Researcher: The target is an HTH luxR-type domain-containing protein, with this sequence: MLFINQMKKNIKLYLSHIFNDSDVFTFAYFMMNKDEGHPAYMISDYPAGWLNQYRNYGFQKIDPVMLIACRKFTPFSWQNNPNLPDQNFYKMSSDYALDNGYTFTLHDPDNNLATLTIIQMKQGADFYDVIEREKDKFQMLLITTHEKVIRFFDARKEQVTEGTEQEPCRLSPREKEVLFWASVGKTYNEISTILSIREGTVKFHIRNIINKLGVANAKHAITRAMELKLLS

The starting minibinder is: GDDDDDFDFEGLSEEERLTLALALAIAGGELDIALAVASRMSKGQLAEFFFAIDYEDFKNNPVLREVQERVFQ

Modeller: All the structures and binding outcomes here are computed predictions, and none has been measured.

Researcher: If the binder gets R65E, is the predicted result a stronger or weaker binder?

Modeller: Much weaker. Arg65, in binder helix 5, lies against target Phe3, forms a salt bridge with Glu165 and hydrogen-bonds to Gln6 through its backbone. Glutamate would put a negative charge near Glu165, so repulsion is plausible, although the variant cannot be placed reliably. The starting design remains the running best.

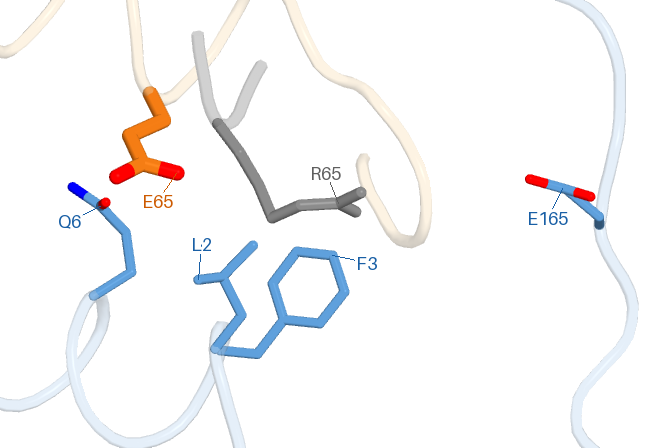
R65E near target Phe3, Gln6 and Glu165, with the old side chain gray, the new one orange and target residues blue. Only one of the repeated predictions is pictured each time, with dashes for its possible hydrogen bonds; the text goes by what most predictions agree on, which may be fewer bonds.

Researcher: Up, down or flat: predicted binding after D6Y, F7A and D8F?

Modeller: Flat. In this binder loop, Ala7 gives up the contact with target Ile210, but Phe8 takes it over. Binder Tyr6 reaches target Lys203, and backbone hydrogen bonds from positions 6 and 8 to target Tyr188 replace the bonds from Asp8 and Phe9. The exchanges seem to cancel, and the mutations are not kept.

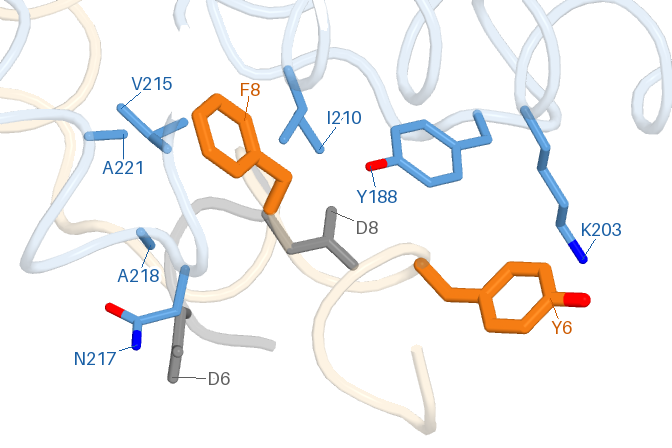
D8F and D6Y, with target residues including Tyr188, Lys203 and Ile210.

Researcher: Does computed binding rise after Q68K?

Modeller: No, it falls. Gln68, in binder helix 5, nestles against target Gln6 and Asn10 and hydrogen-bonds to both. An amide can donate and accept hydrogen bonds, whereas lysine's side chain only donates. That may be the problem, but the variant's placement is uncertain. Gln68 stays.

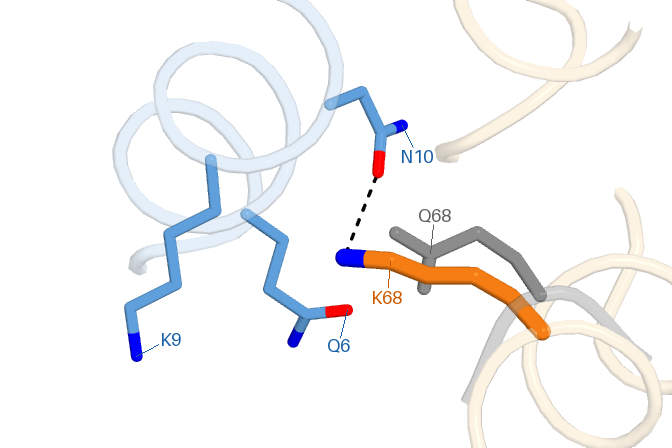
Q68K beside target Gln6, Lys9 and Asn10.

Researcher: Should the variant with E10Y, E16W and A27M be considered a downgrade from the running best?

Modeller: Yes, a predicted downgrade, so it is set aside. The binder's loop residue Glu10 hydrogen-bonds to the backbone of target Tyr188, while Glu16 and Ala27 in helix 1 meet target Met226 and Leu213, respectively. The bulkier replacements could crowd these sites, but there is no dependable structure, and no single mutation can be blamed.

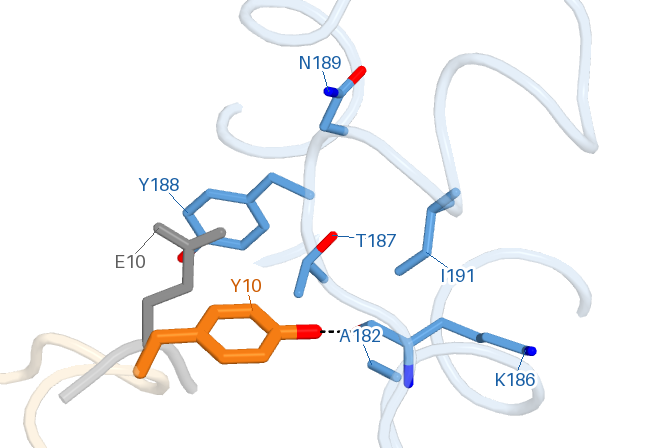
E10Y near target Thr187, Tyr188 and Asn189.

Researcher: Is the variant with D6E, I33L and F51Q expected to bind more strongly than the running best?

Modeller: No, far more weakly, with no clear binding arrangement. Binder Asp6 has no lasting contact, and Ile33 rests on target Lys176 and Leu179. Phe51, in binder helix 3, sits among target Ile11, Tyr14, Leu141, Thr144, Lys148 and Leu228. Polar glutamine in that largely hydrophobic pocket is the likeliest cause, though the mutations come together. None is kept.

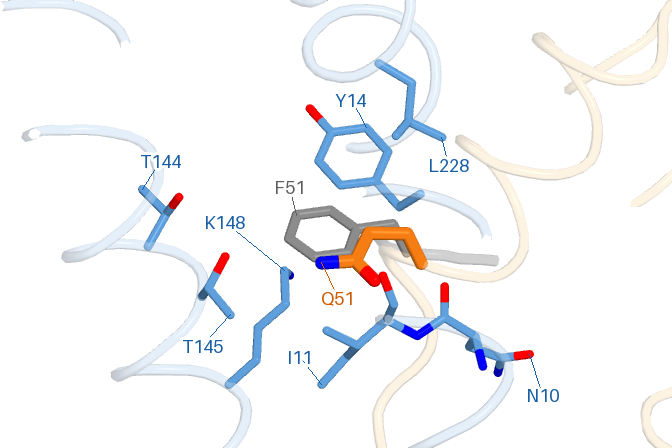
F51Q among target residues including Ile11, Tyr14, Lys148 and Leu228.

Researcher: Does V37I improve the modelled affinity?

Modeller: Yes, it improves. Val37, in binder helix 2, only grazes target Ser183, and isoleucine's extra carbon appears to close the gap. Elsewhere, binder Ile53 and Lys59 gain backbone hydrogen bonds to target Lys148 and Thr164, and binder Tyr55 reaches target Met7, although binder Arg65 loses its salt bridge. This variant becomes the running best.

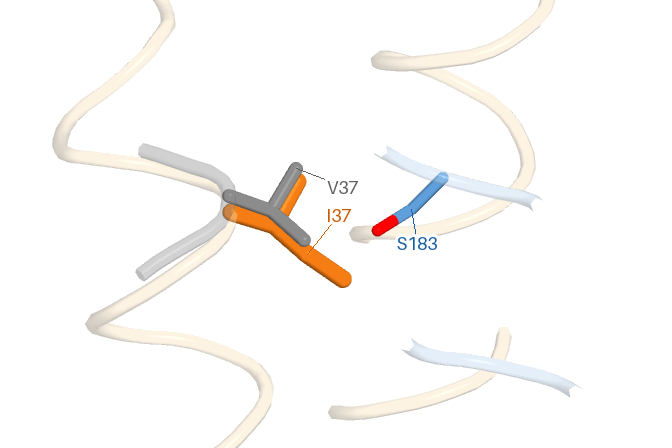
V37I beside target Ser183.

Researcher: With E10D added, would you expect a stronger or weaker binder?

Modeller: Weaker, by prediction. Binder Asp10 keeps glutamate's contacts with target Thr187 and Tyr188, but its charge sits close to target Glu199. Neighbouring binder residues also suffer: Phe7 leaves target Ile210, Asp8 loses its hydrogen bond to Tyr188, and Phe9 leaves Ile206. Repulsion and shorter reach may unsettle the loop, and Glu10 stays.

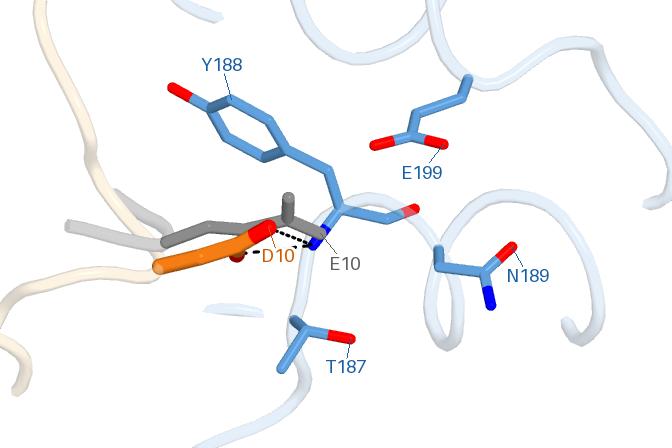
E10D near target Thr187, Tyr188 and Glu199.

Researcher: Is computed binding up, down or flat after I33V?

Modeller: Down. Ile33, in binder helix 2, leans on target Lys176, whereas the smaller valine just brushes Leu179. Despite some gains elsewhere, the contacts that binder Ile53, Tyr55 and Lys59 acquired with V37I disappear. The longer side chain may help seat the helix, and it is retained.

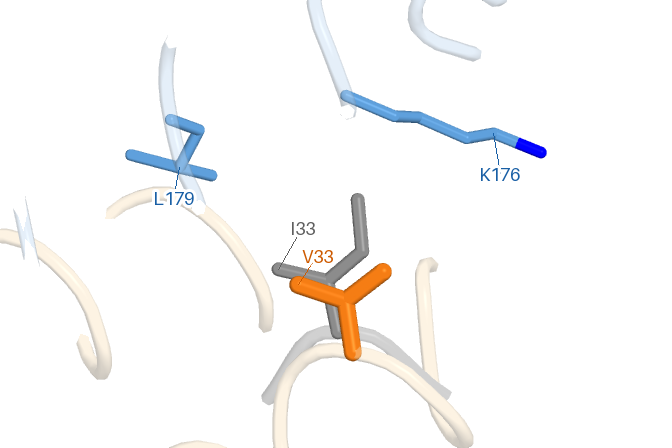
I33V beside target Lys176 and Leu179.

Researcher: Is binding predicted to rise after P62S?

Modeller: Yes, it rises. Pro62, in binder helix 5, simply rests against target Glu165. Serine hydrogen-bonds to that residue through both its side chain and its backbone. Proline has neither a hydroxyl nor a backbone NH, which probably explains the gain. P62S joins V37I in the running best.

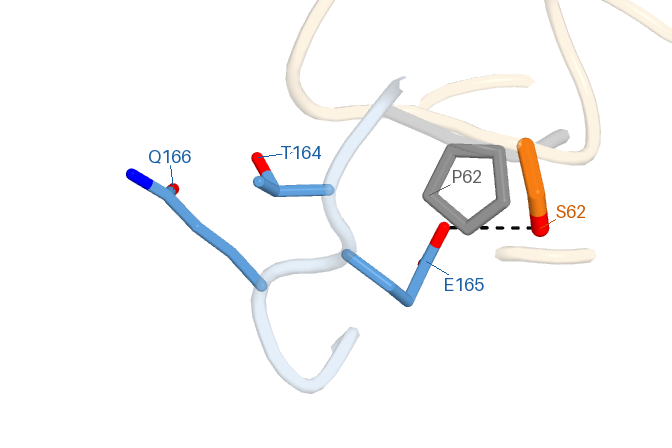
P62S beside target Thr164, Glu165 and Gln166.

Researcher: Does F9R count as a downgrade?

Modeller: Yes, a large predicted downgrade. The binder's loop residue Phe9 covers target Leu179, Ala182 and Ile206, and its backbone bonds to Tyr188. Arginine holds no consistent contact, and the binder shifts on the target. A charged side chain seems poorly suited to this nonpolar patch, so Phe9 stays.

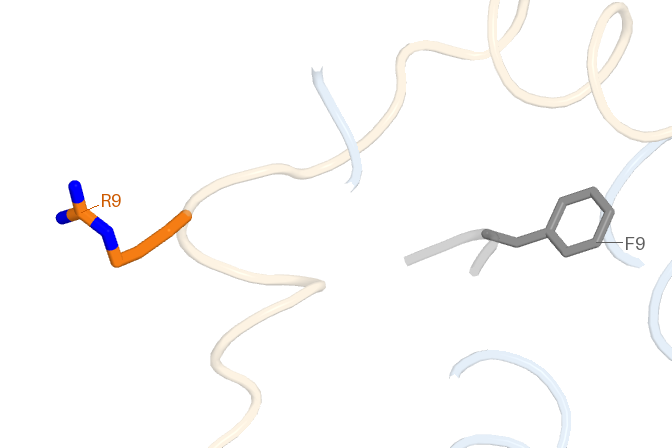
F9R, with the old binder laid onto the new pose and no target residue close enough to draw.

Researcher: Is the D54P variant a stronger binder in the predictions?

Modeller: No, weaker. Asp54 lies in the loop between binder helices 3 and 4, and neither it nor proline makes much target contact here. However, neighbouring binder Ile53 loses its backbone hydrogen bond to target Lys148. Proline's ring may restrict the loop to a less suitable shape. Asp54 is retained.

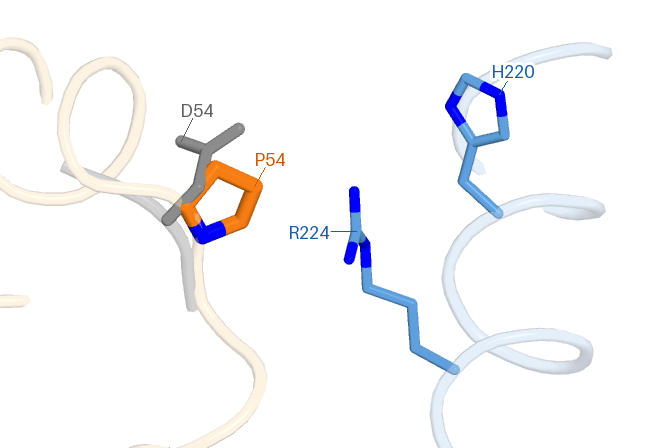
D54P near target His220 and Arg224.

Researcher: Could you tell me whether A21G, Q68N and F72M together improve affinity?

Modeller: Yes, predicted affinity improves. Binder Gly21, in helix 1, has less contact with target Ser183 than alanine does. Binder Asn68 keeps an amide bonded to target Gln6 and Asn10, and Met72 preserves both the packing against target Leu13 and the backbone bond to Lys9. Binder Phe9 and Ala36 newly meet target Ser183 and Phe180, while other helix 1 contacts are lost. These changes don't clearly explain the gain or single out a mutation. All three enter the running best.

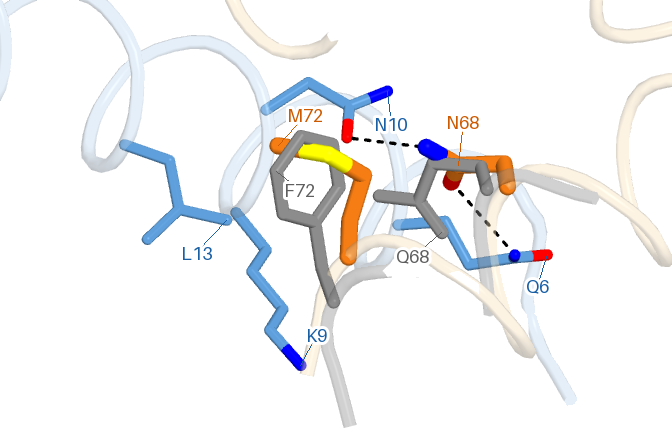
Q68N and F72M near target Gln6, Lys9, Asn10 and Leu13.

Researcher: Would E48K make the binder stronger or weaker?

Modeller: Neither; predicted binding is comparable. Either residue, in binder helix 3, lies against target Tyr14 and Leu228, suggesting that the carbon chain matters more than its charge. The salt bridge to target Lys229 passes from binder Glu15 to Glu16. Glu48 stays.

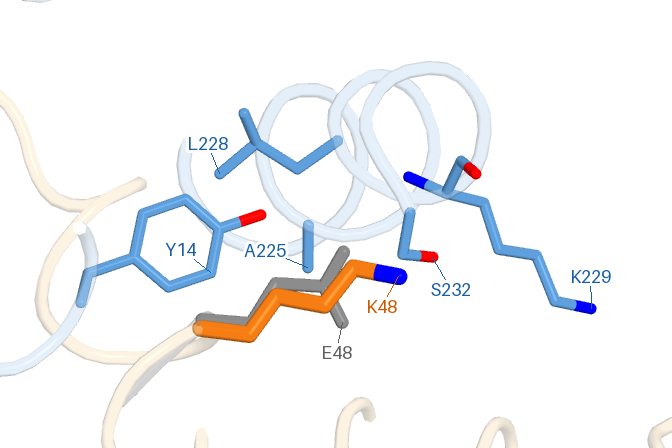
E48K near target Tyr14, Leu228 and Lys229.

Researcher: Up, down or flat for modelled binding after F7I?

Modeller: Flat. Binder Phe7 now touches target Ile210, Lys219 and Ile222, whereas isoleucine meets Met226 instead. Binder helix 1 both gains and loses contacts. One hydrophobic arrangement apparently substitutes for another, and the running best keeps Phe7.

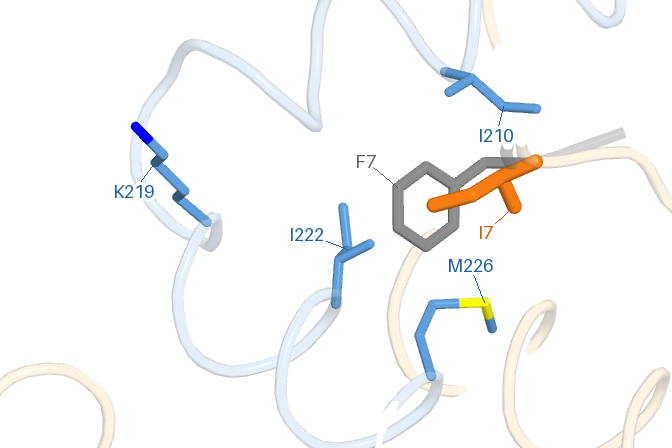
F7I near target Ile210, Lys219, Ile222 and Met226.

Researcher: Does G28A raise predicted binding?

Modeller: No, it stays flat. Gly28, in binder helix 1, hardly reaches the target, while alanine's methyl group meets target Leu171 and Leu213. Losses elsewhere, including binder Leu20 against target Ile222, may offset that packing. The mutation is not carried forward.

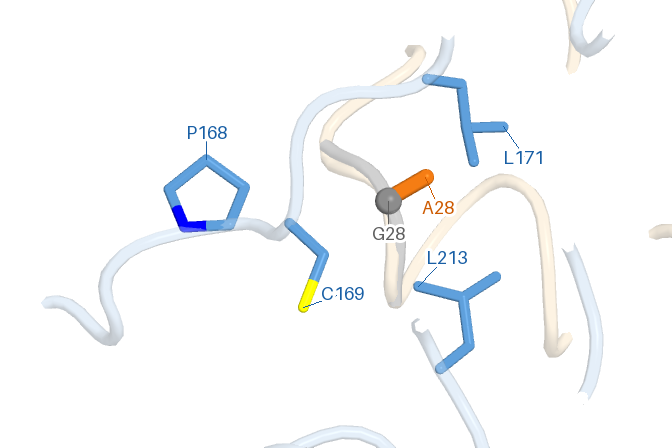
G28A near target Pro168, Cys169, Leu171 and Leu213.

Researcher: Would I37L be a downgrade from the running best?

Modeller: No, essentially a lateral move in the predictions. Binder Leu37 still meets target Ser183 and also reaches Phe180, which binder Ala36 lets go. Both isoleucine and leucine seem to supply the reach that valine lacks. Ile37 stays.

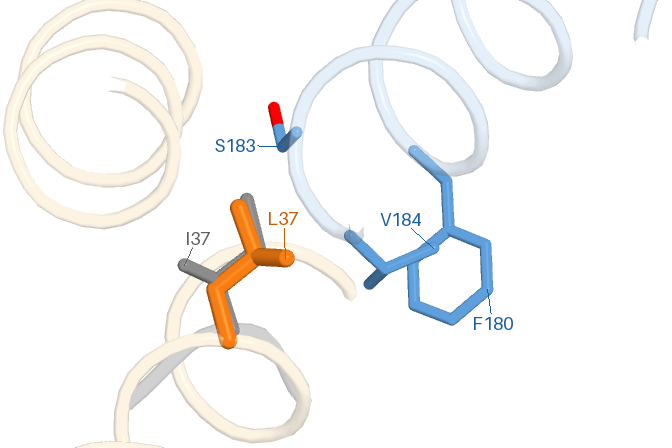
I37L beside target Phe180, Ser183 and Val184.

Researcher: Is the F51S variant predicted to be a stronger binder?

Modeller: No, much weaker, and it cannot be positioned with confidence. Serine is small and polar, so it would probably leave empty the space that binder Phe51 fills among target Ile11, Tyr14, Leu141 and Leu228. This mutation stands alone, which supports the earlier suspicion about F51Q. Phe51 is retained.

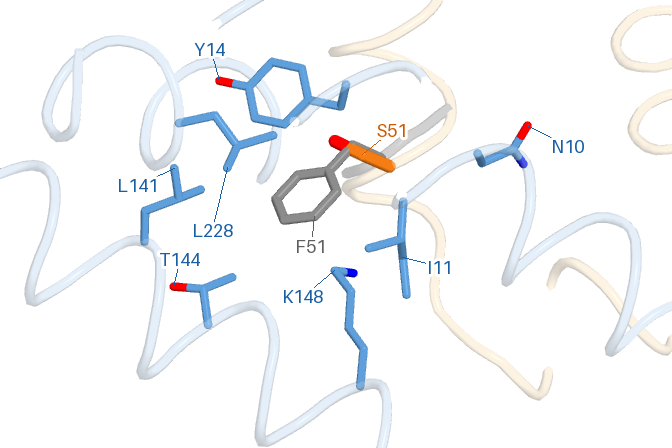
F51S laid onto the earlier design's pose, among target residues including Ile11, Tyr14, Leu141 and Leu228.

Researcher: Does combining F7I, G28A and A36R improve the computed affinity?

Modeller: No, it holds steady. Binder Ile7 keeps only target Lys219 from phenylalanine's partners, and Ala28 again meets target Leu171 and Leu213. Arg36, in binder helix 2, rests on target Phe180 as alanine does, so there appears to be room for a long side chain. None of these mutations is kept.

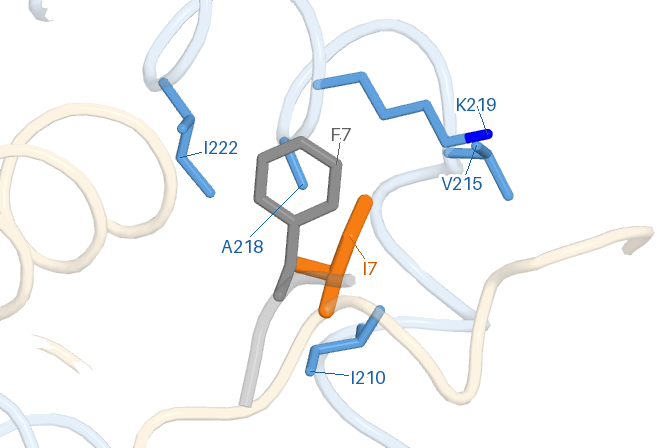
F7I in the combined variant, near target Ile210, Lys219 and Ile222.

Researcher: Which design is best overall?

Modeller: The one carrying A21G, V37I, P62S, Q68N and F72M. It is predicted to bind far better than the start, with a confidently modelled interface. Its sequence is: GDDDDDFDFEGLSEEERLTLGLALAIAGGELDIALAIASRMSKGQLAEFFFAIDYEDFKNNSVLREVNERVMQ

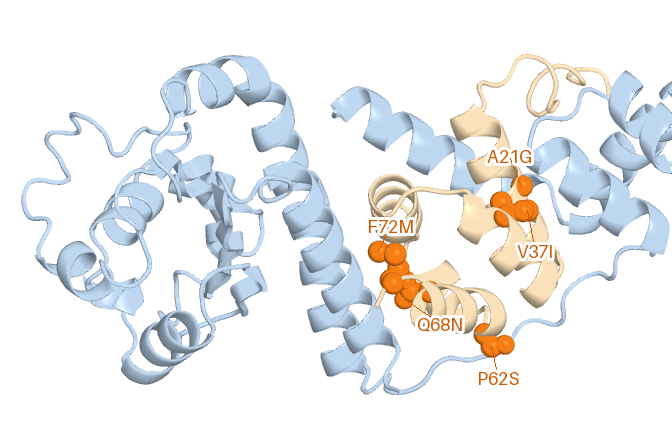
The whole final complex, with the target pale blue, the binder pale orange and side chains that differ from the start as orange spheres.

Researcher: What does this target want from a binder?

Modeller: The predictions favor aromatic anchors: binder Phe51 in the pocket around target Ile11, Tyr14 and Leu141, and binder Phe9 by target Ala182 and Ile206. Along binder helix 2, they prefer hydrophobic side chains larger than valine, with isoleucine at 33 against target Lys176, and isoleucine or leucine at 37 against target Ser183.

In binder helix 5, they favor polar residues: a hydrogen-bond donor such as serine at 62 for target Glu165, arginine at 65, and an amide at 68 for target Gln6 and Asn10. Binder positions 7, 28, 36 and 48 tolerate the changes tried, without a predicted gain.

They disfavor polar or charged replacements for the anchors and, elsewhere on the binder, glutamate at 65, lysine at 68, proline at 54, and aspartate at 10, where it lies near target Glu199.